Biochemist: A helical leucine lies where two loops of our nanobody meet its target, a putative DNA-binding protein from Shewanella.

The target sequence is: MKITQVSATLMAALFSLSVYAGEVSSQSKAPHKKVNINQVQQLNVNINTSSIEQLVLLKGIGESKAKAIVEYRESNGKFMAIGDLSKVKGIGAKLVDKNRLFLSL

The starting binder is: ELQLVESGGGLVQAGGSLTVSCAASGFTISSYMMHWSRQAPGKERELVATIDDDGSIFYADTVKGRFTISRDNAKNTLYLQMNSLKPEDTAMYYCARVGYDEPLLLYWGQGTQVTVSG

Modelled complex:
């Protein structure tokens, strides 16, 4: 019976952003298990700027491959596409595809 | 429910040793990449060490040769053995799990304080 209070939040100035609906709806996107942790952080790894310490968090990317990524971009310039990561020695297209959702330029 | 609880921090003299522990519940630590990170006052959080589900280990250069990450799967507990401690190692130490859910998520515990007096 409190729908009138919620309707008053028609923030027309924010209408072009789905932030309001995403903001409230995302709270209902609950995980199957209740999380009791001090913080949760999303990671998005930029292949042109990320450090070795960030790169080793990727699936199948250890110290050797992380160093190879950094050496490649220092020697050959910035990656221009996510798929160009497969030009790094030891990194094939399948490994890139496994991580594609976590990668950015 | 998923929980990470760090313990074992304290005050230790430079050159000394300390082991911190992370008790995990709600998931099996051997199925995930686990790591230790640390944050000193006024500094950004930095990675210390990782142990992947296949047992592969990474150490940050600042701790290589002095720190050892390990896990006890029967106790579902992650460890960080810290030797030859320096005042620069003073920080809040955090246990974390890397989730490969979409998007990539880091789950952190509350931390345990390590203070190295020199």
């Amino acid at each position: 019976m409190k729908i009138t209070q919620v309707s008053a939040t028609l923030m027309a100035a924010l209408f072009s952003l789905s932030v309001y609906a995403g903001e409230v709806s995302s709270q209902s996107k609950a995980p199957h298990k209740k999380v009791n942790i001090n913080q949760v952080q999303q990671l998005n790894v930029n292949i042109n700027t990320s450090s070795i310490e960030q790169l080793v968090l990727l699936k199948g990317i250890g110290e050797s491959k992380a160093k190879a990524i950094v050496e490649y971009r220092e020697s050959n310039g910035k990656f221009m596409a996510i798929g160009d990561l497969s030009k790094v020695k030891g990194i094939g297209a399948k490994l890139v595809d496994k991580n594609r959702l976590f990668l950015s330029l | 429910e998923l929980q990470l609880v760090e313990s074992g921090g304290g005050l230790v003299q430079a050159g000394g040793s300390l082991t911190v522990s992370c008790a995990a519940s709600g998931f099996t630590i051997s199925s995930y990449m686990m790591h230790w990170s640390r944050q000193a006052p006024g500094k950004e959080r930095e990675l210390v060490a990782t142990i992947d589900d296949d047992g592969s280990i990474f150490y940050a250069d600042t701790v290589k040769g002095r720190f050892t990450i390990s896990r006890d799967n029967a106790k579902n507990t992650l460890y960080l053995q810290m030797n030859s401690l320096k005042p620069e190692d003073t920080a809040m130490y955090y246990c974390a799990r890397v989730g490969y859910d979409e998007p990539l998520l880091l789950y952190w515990g509350q931390g345990t304080q390590v203070t190295v007096s020199g």

How do they fit together?

Structural biologist: All structures here are computed, and every change in binding reflects how a model rates the predicted interface, with nothing measured. Numbering runs sequentially along each chain, without an antibody scheme.

That leucine is target Leu57. Binder Met33 and His35 in CDR1 rest against it, and Tyr100 in CDR3 hydrogen-bonds to its backbone. Nearby, binder Phe58 covers a helical patch, and binder Lys64 forms a salt bridge with target Glu63. Binder Leu106 and Trp108 pair backbone to backbone with a target strand, at Gln41 and Gln39 respectively.

Biochemist: With the starting design as the running best, what does Tyr100→Phe in CDR3 do?

Structural biologist: It is predicted to bind more weakly. Besides bonding to target Leu57, the tyrosine lies against target Lys59 and Phe102. Phenylalanine keeps the ring but lacks the hydroxyl, which suggests that the hydrogen bond matters. The model cannot place this design reliably, so its new contacts are unknown.

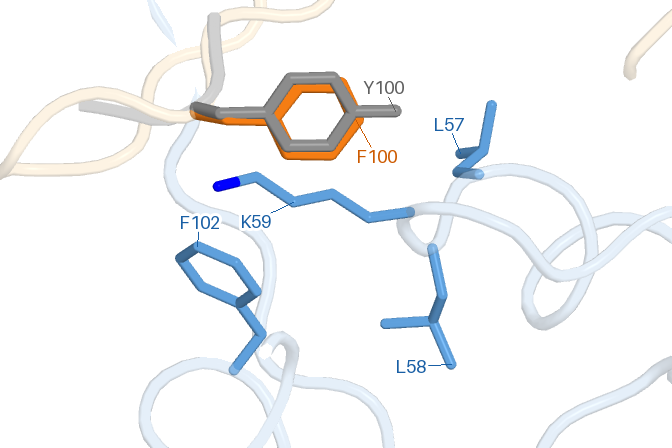
Binder Tyr100→Phe is laid onto the earlier pose, with the old side chain gray, the new one orange, and target Leu57, Leu58, Lys59 and Phe102 blue. These views use one predicted model apiece and draw its polar contacts as dashes; the text goes by what most predictions agree on, which may be fewer bonds.

Biochemist: And Leu105→Val, further along CDR3?

Structural biologist: It ranks about the same. Both side chains touch target Val40, so the shorter one seems sufficient. Binder Gln3 and Gln110 pick up contacts with target Asn36 and Asn38 respectively, without a net benefit, and leucine stays.

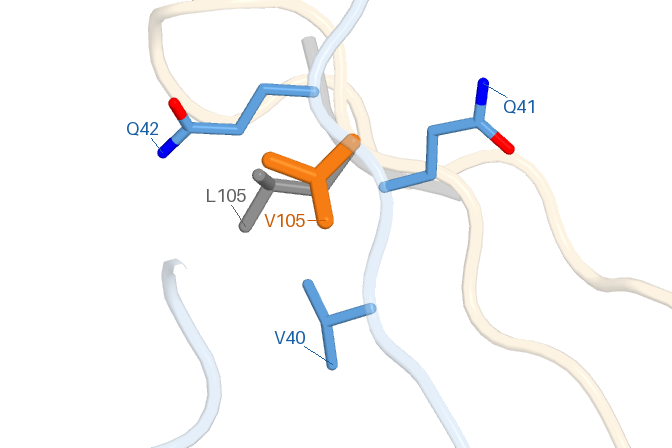
Binder Leu105→Val is shown with target Val40, Gln41 and Gln42.

Biochemist: What about Tyr107→Ala, at the end of that loop?

Structural biologist: It comes out level with the running best. Tyrosine leans on target Val40, whereas alanine meets target Ile37, and binder Gln110 reaches target Asn38. The ring appears dispensable, but the mutation is not kept.

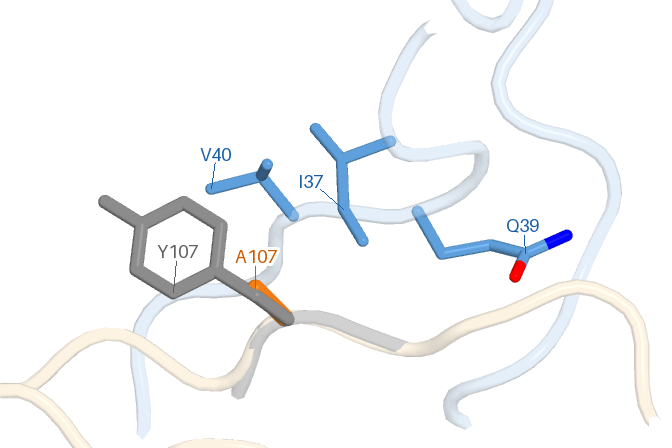
Binder Tyr107→Ala is shown with target Ile37, Gln39 and Val40.

Biochemist: How do Tyr100→Glu and Leu105→Gln fare together?

Structural biologist: The design ranks worse. An acid replaces the ring beside target Phe102, and a polar amide replaces the leucine on target Val40. Either could cost hydrophobic contact, but there is no dependable structure, and their effects cannot be separated here.

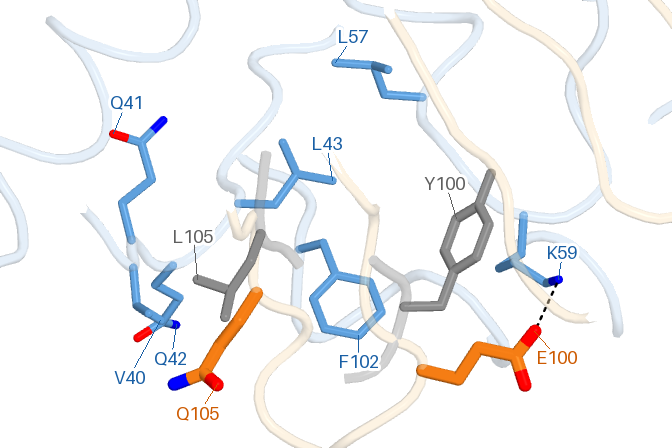
Binder Tyr100→Glu and Leu105→Gln appear with target Val40, Gln41, Gln42, Leu43, Leu57, Lys59 and Phe102.

Biochemist: What happens with Tyr107→Lys?

Structural biologist: It is predicted to bind worse, and its placement is uncertain. Since alanine is tolerated, losing the ring's contact with target Val40 is an unlikely explanation. More plausibly, a positive charge is unwelcome beside the target's nonpolar Ile37 and Val40.

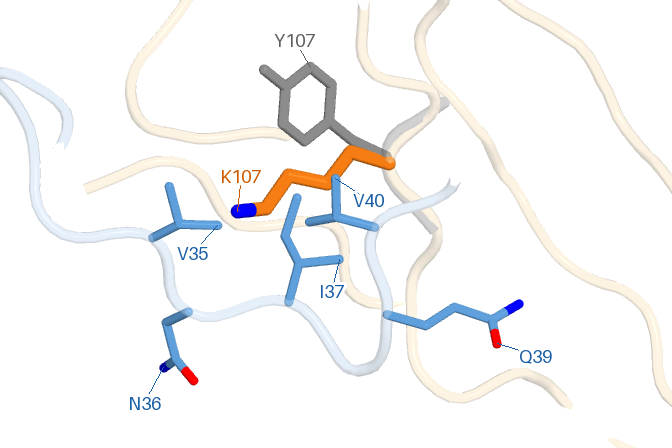
Binder Tyr107→Lys is laid onto the earlier pose beside target Val35, Asn36, Ile37, Gln39 and Val40.

Biochemist: And Val98→Ser, near the start of CDR3?

Structural biologist: It comes out behind in the prediction. Valine only grazes target Leu57, and the serine design has no trustworthy pose, so contacts explain little. Valine may help support the loop in a way that a small polar residue cannot.

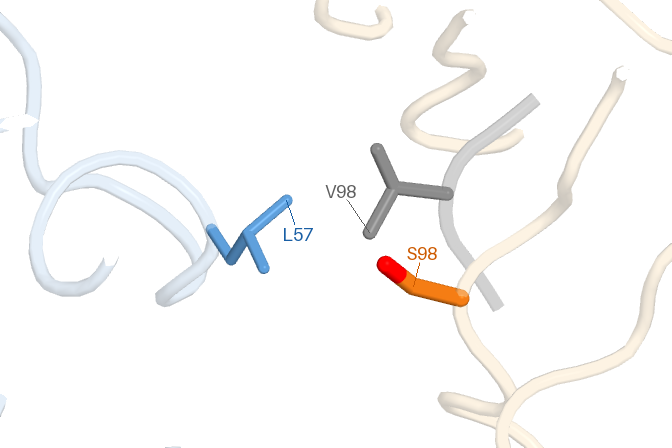
Binder Val98→Ser is shown with target Leu57.

Biochemist: In CDR2, what does Phe58→Thr do?

Structural biologist: It makes a poorer predicted binder. Phenylalanine spans target Ile52, Glu53, Val56 and Glu63, where aliphatic side chains and the glutamates' carbon stems can accommodate a broad ring. Threonine is probably too small and polar to cover them, though its own contacts are unresolved.

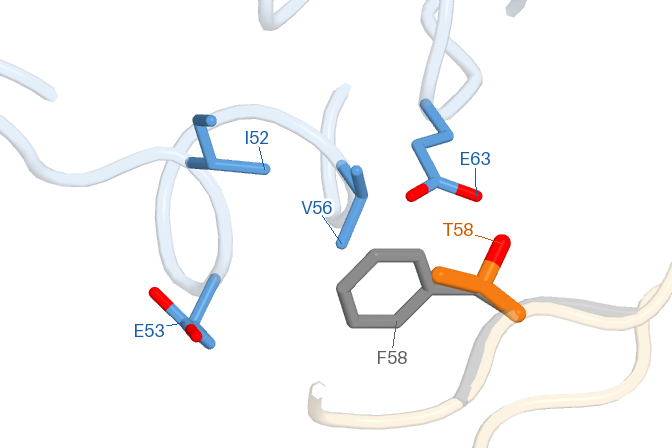
Binder Phe58→Thr is laid onto the earlier pose beside target Ile52, Glu53, Val56 and Glu63.

Biochemist: And Met33→Tyr in CDR1?

Structural biologist: That design ranks worse. Flexible methionine can mould itself to target Leu57, and a rigid ring may fit less comfortably. The model offers no reliable arrangement to check that against.

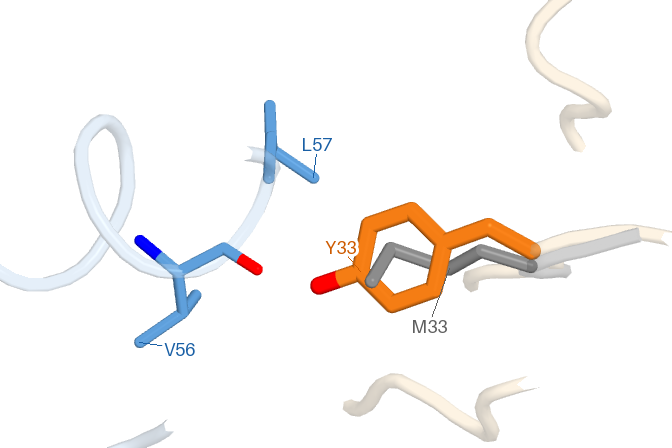
Binder Met33→Tyr is laid onto the earlier pose beside target Val56 and Leu57.

Biochemist: Back in CDR3, how does Tyr107→Trp do?

Structural biologist: Predicted binding is essentially unchanged, so tyrosine stays. The pose is too uncertain to tell whether tryptophan inherits the contact with target Val40. Taken with alanine, it suggests that size matters little here.

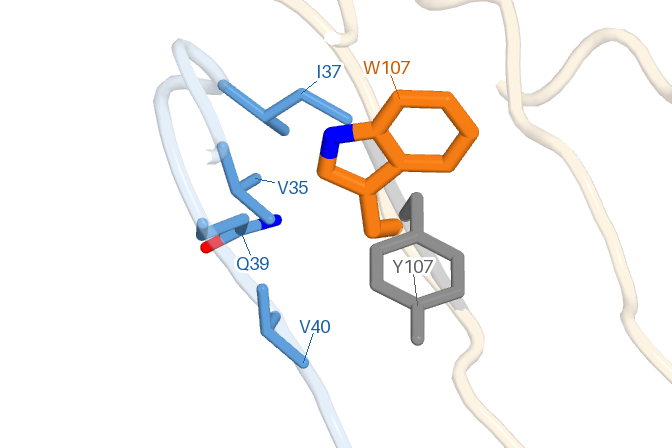
Binder Tyr107→Trp is laid onto the earlier pose beside target Val35, Ile37, Gln39 and Val40.

Biochemist: What about Tyr100→Asp?

Structural biologist: It is predicted to bind more weakly, with no settled pose. Aspartate is short and, when charged, cannot donate a hydrogen bond. It probably replaces neither tyrosine's bond to target Leu57 nor its packing against target Lys59 and Phe102.

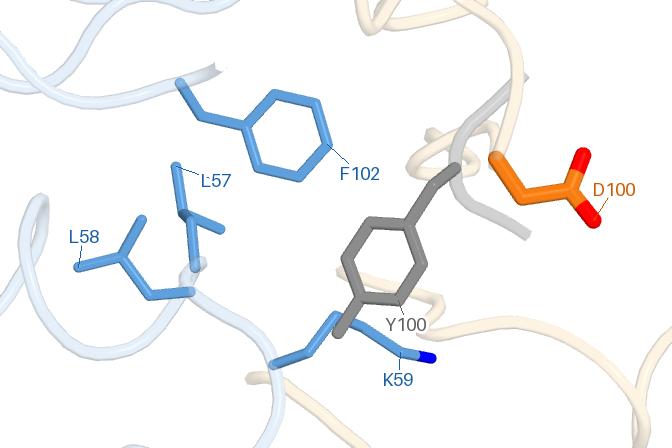
Binder Tyr100→Asp is shown with target Leu57, Leu58, Lys59 and Phe102.

Biochemist: And Tyr100→Ala combined with Tyr107→Phe?

Structural biologist: The pair comes out behind, and the new contacts are unclear. Alanine removes the ring and hydroxyl that engage the target around Leu57, while phenylalanine retains a ring that could meet target Val40. Earlier designs make position 100 the likelier cause, but this one does not isolate it.

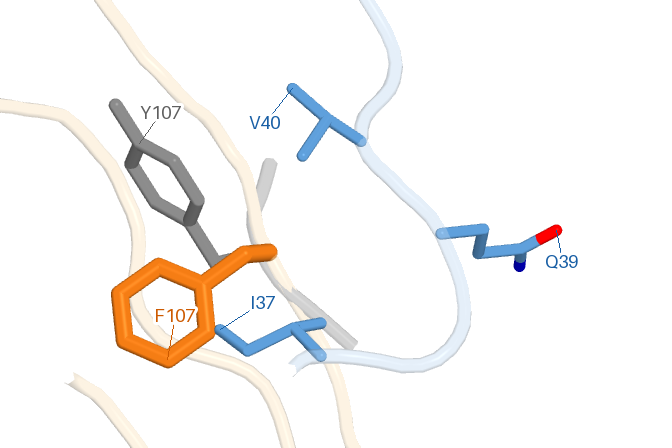
Binder Tyr107→Phe is laid onto the earlier pose beside target Ile37, Gln39 and Val40.

Biochemist: What of Phe58→Met in CDR2 with Leu106→Tyr in CDR3?

Structural biologist: That is a poorer predicted binder, without a credible pose. Methionine gives up the flat ring on the target's helical patch. Tyrosine adds bulk where leucine bonds to the backbone of target Gln41 and nestles against Gln41 and Leu43. Lost coverage, crowding or both could be responsible.

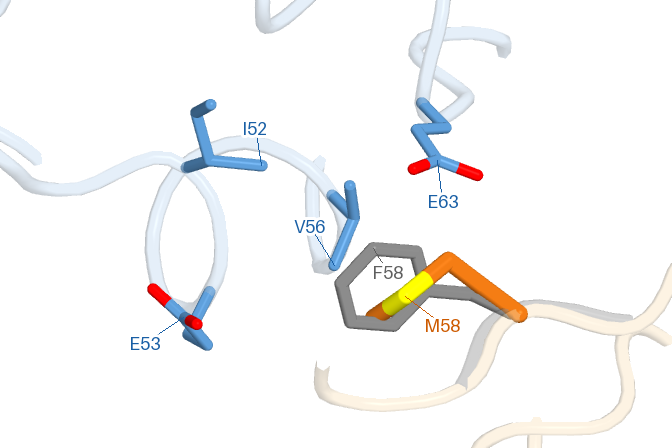
Binder Phe58→Met is laid onto the earlier pose beside target Ile52, Glu53, Val56 and Glu63.

Biochemist: What does Pro103→Lys in CDR3 do?

Structural biologist: It is predicted to bind far more tightly and becomes the running best. Proline only brushes target Gln42 and Phe102, whereas lysine lies against Gln42, and the pose shifts. Binder Trp108 gains a hydrogen bond to target Gln41, and binder Gln110 meets target Asn38, while binder Glu102 leaves target Leu101.

Lysine makes no salt bridge. Removing proline's backbone constraint may let the loop settle along the target strand, although the lysine side chain could also contribute.

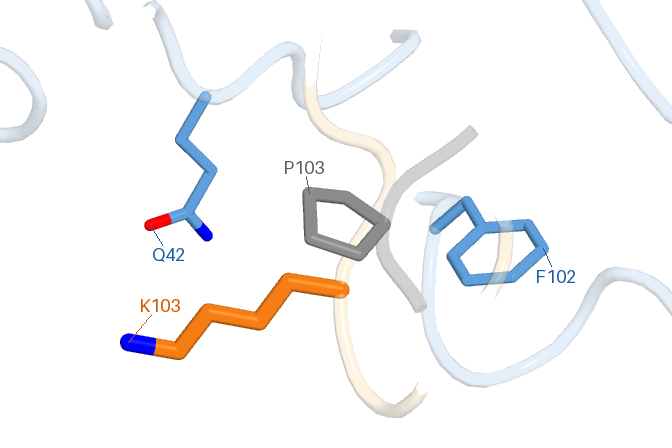
Binder Pro103→Lys is shown with target Gln42 and Phe102.

Biochemist: From there, how do Tyr100→Leu and Lys103→Val fare?

Structural biologist: The design ranks far worse and cannot be positioned with confidence. In the running best, Tyr100 bonds to the backbone of target Leu57 and touches target Leu57, Leu58, Lys59 and Phe102. Leucine has no hydroxyl for that bond, and branched valine may restrict the loop or lose lysine's contact with target Gln42. Neither can be blamed alone.

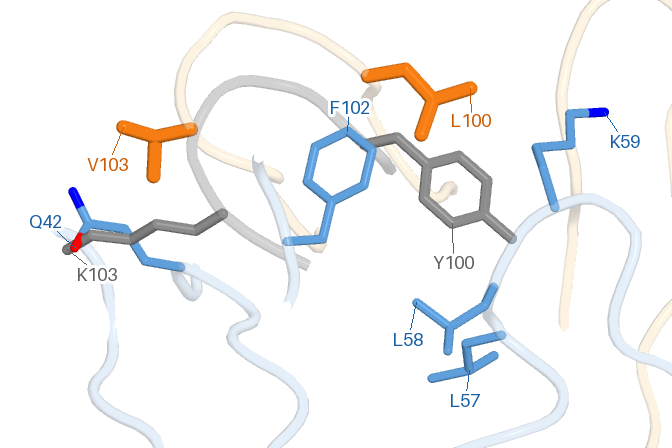
Binder Tyr100→Leu and Lys103→Val appear with target Gln42, Leu57, Leu58, Lys59 and Phe102.

Biochemist: And Tyr100→Glu by itself, with Lys103 in place?

Structural biologist: It is predicted to bind far more weakly. Glutamate could in principle pair with target Lys59, but no reliable structure supports that. As with phenylalanine and aspartate, the result suggests that this site needs both a ring and a hydrogen bond to target Leu57.

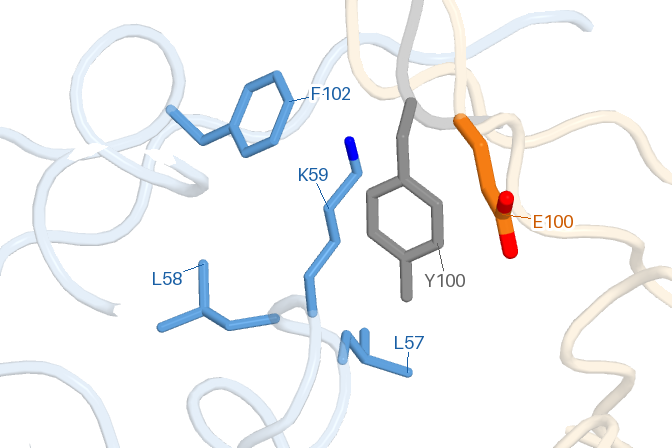
Binder Tyr100→Glu is laid onto the earlier pose beside target Leu57, Leu58, Lys59 and Phe102.

Biochemist: How does Met33→Tyr behave in this background?

Structural biologist: It comes out far behind in the prediction. Tyrosine keeps methionine's contact with target Leu57, adds one with target Val56 and hydrogen-bonds to that valine's backbone. Binder Leu106 also regains contact with target Leu43. These additions do not explain the drop, but tyrosine loses in both backgrounds, so extra contacts are no guarantee of a better design.

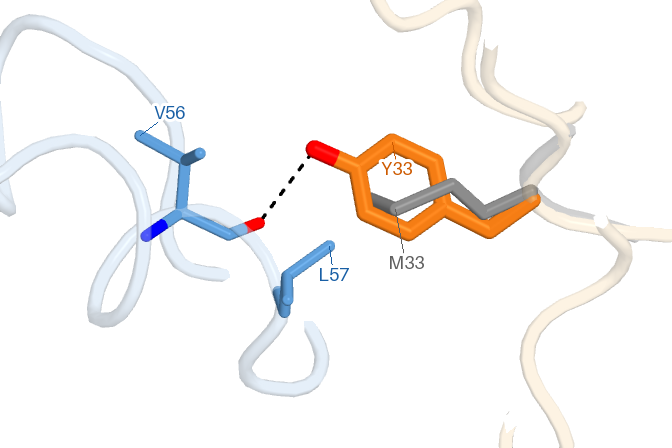
Binder Met33→Tyr is shown with target Val56 and Leu57.

Biochemist: What about Leu105→Thr with Leu106→Ile in CDR3?

Structural biologist: The design is predicted to bind better, and both mutations join the running best. Leu105 rests on target Val40 and Gln42, while threonine only skims those and Gln41. Isoleucine preserves the backbone bond to target Gln41 but moves its packing from there to target Leu43. Both new residues are beta-branched, a shape that favors extended backbones and may suit strand pairing. Neither can take the credit alone.

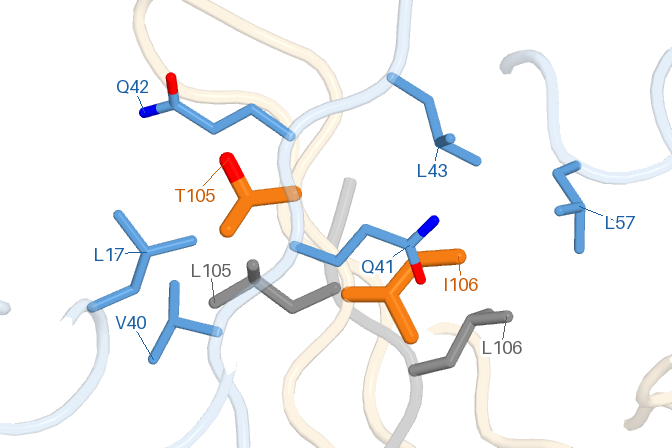
Binder Leu105→Thr and Leu106→Ile appear with target Leu17, Val40, Gln41, Gln42, Leu43 and Leu57.

Biochemist: And His35→Met in CDR1?

Structural biologist: It ranks better and is carried forward. By now histidine makes only glancing contact with target Leu57, and methionine does likewise, while binder Thr105 settles against target Gln42. A flexible nonpolar side chain may suit the leucine's surroundings, but the direct contacts do not account for the gain.

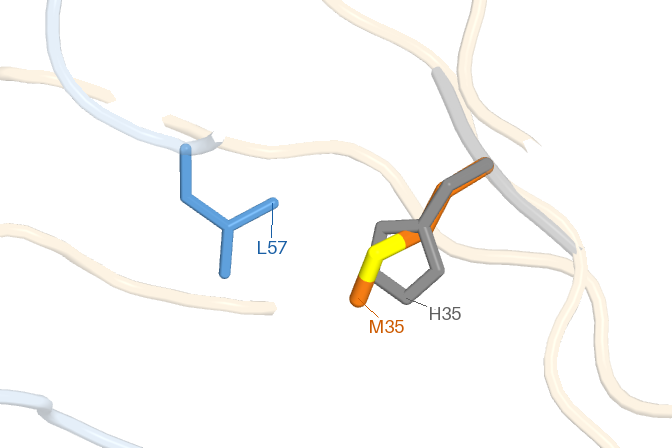
Binder His35→Met is shown with target Leu57.

Biochemist: Which design is best overall?

Structural biologist: The one carrying His35→Met, Pro103→Lys, Leu105→Thr and Leu106→Ile. It ranks far better than the start, and its interface is predicted with confidence.

Its sequence is: ELQLVESGGGLVQAGGSLTVSCAASGFTISSYMMMWSRQAPGKERELVATIDDDGSIFYADTVKGRFTISRDNAKNTLYLQMNSLKPEDTAMYYCARVGYDEKLTIYWGQGTQVTVSG

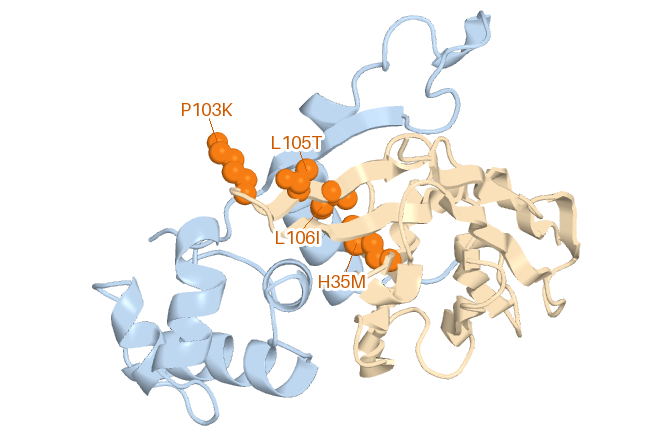
The whole final complex shows the target in pale blue and the binder in pale orange, with the side chains that differ from the start as orange spheres.

Biochemist: So what does this target want from a binder?

Structural biologist: Around the target's helices, the predictions favor nonpolar coverage with a well-placed hydrogen bond. On the binder, that means Tyr100 with its ring and hydroxyl, a broad ring at Phe58, flexible methionines at 33 and 35, and nonpolar Val98. The salt bridge from binder Lys64 to target Glu63 persists, though no mutation tests it.

Along the target strand, they favor backbone pairing, which binder Leu104, Ile106 and Trp108 supply in the best design. Leu104, also untested, contacts target Leu43, Leu57 and Phe102, linking strand and helices. Lysine is preferred to proline at binder position 103, and Thr105 with Ile106 is preferred to the original leucines.

Binder position 107 accepts small or aromatic side chains. The predictions argue against lysine there, tyrosine at 33, threonine at 58, serine at 98, and giving up the tyrosine at 100.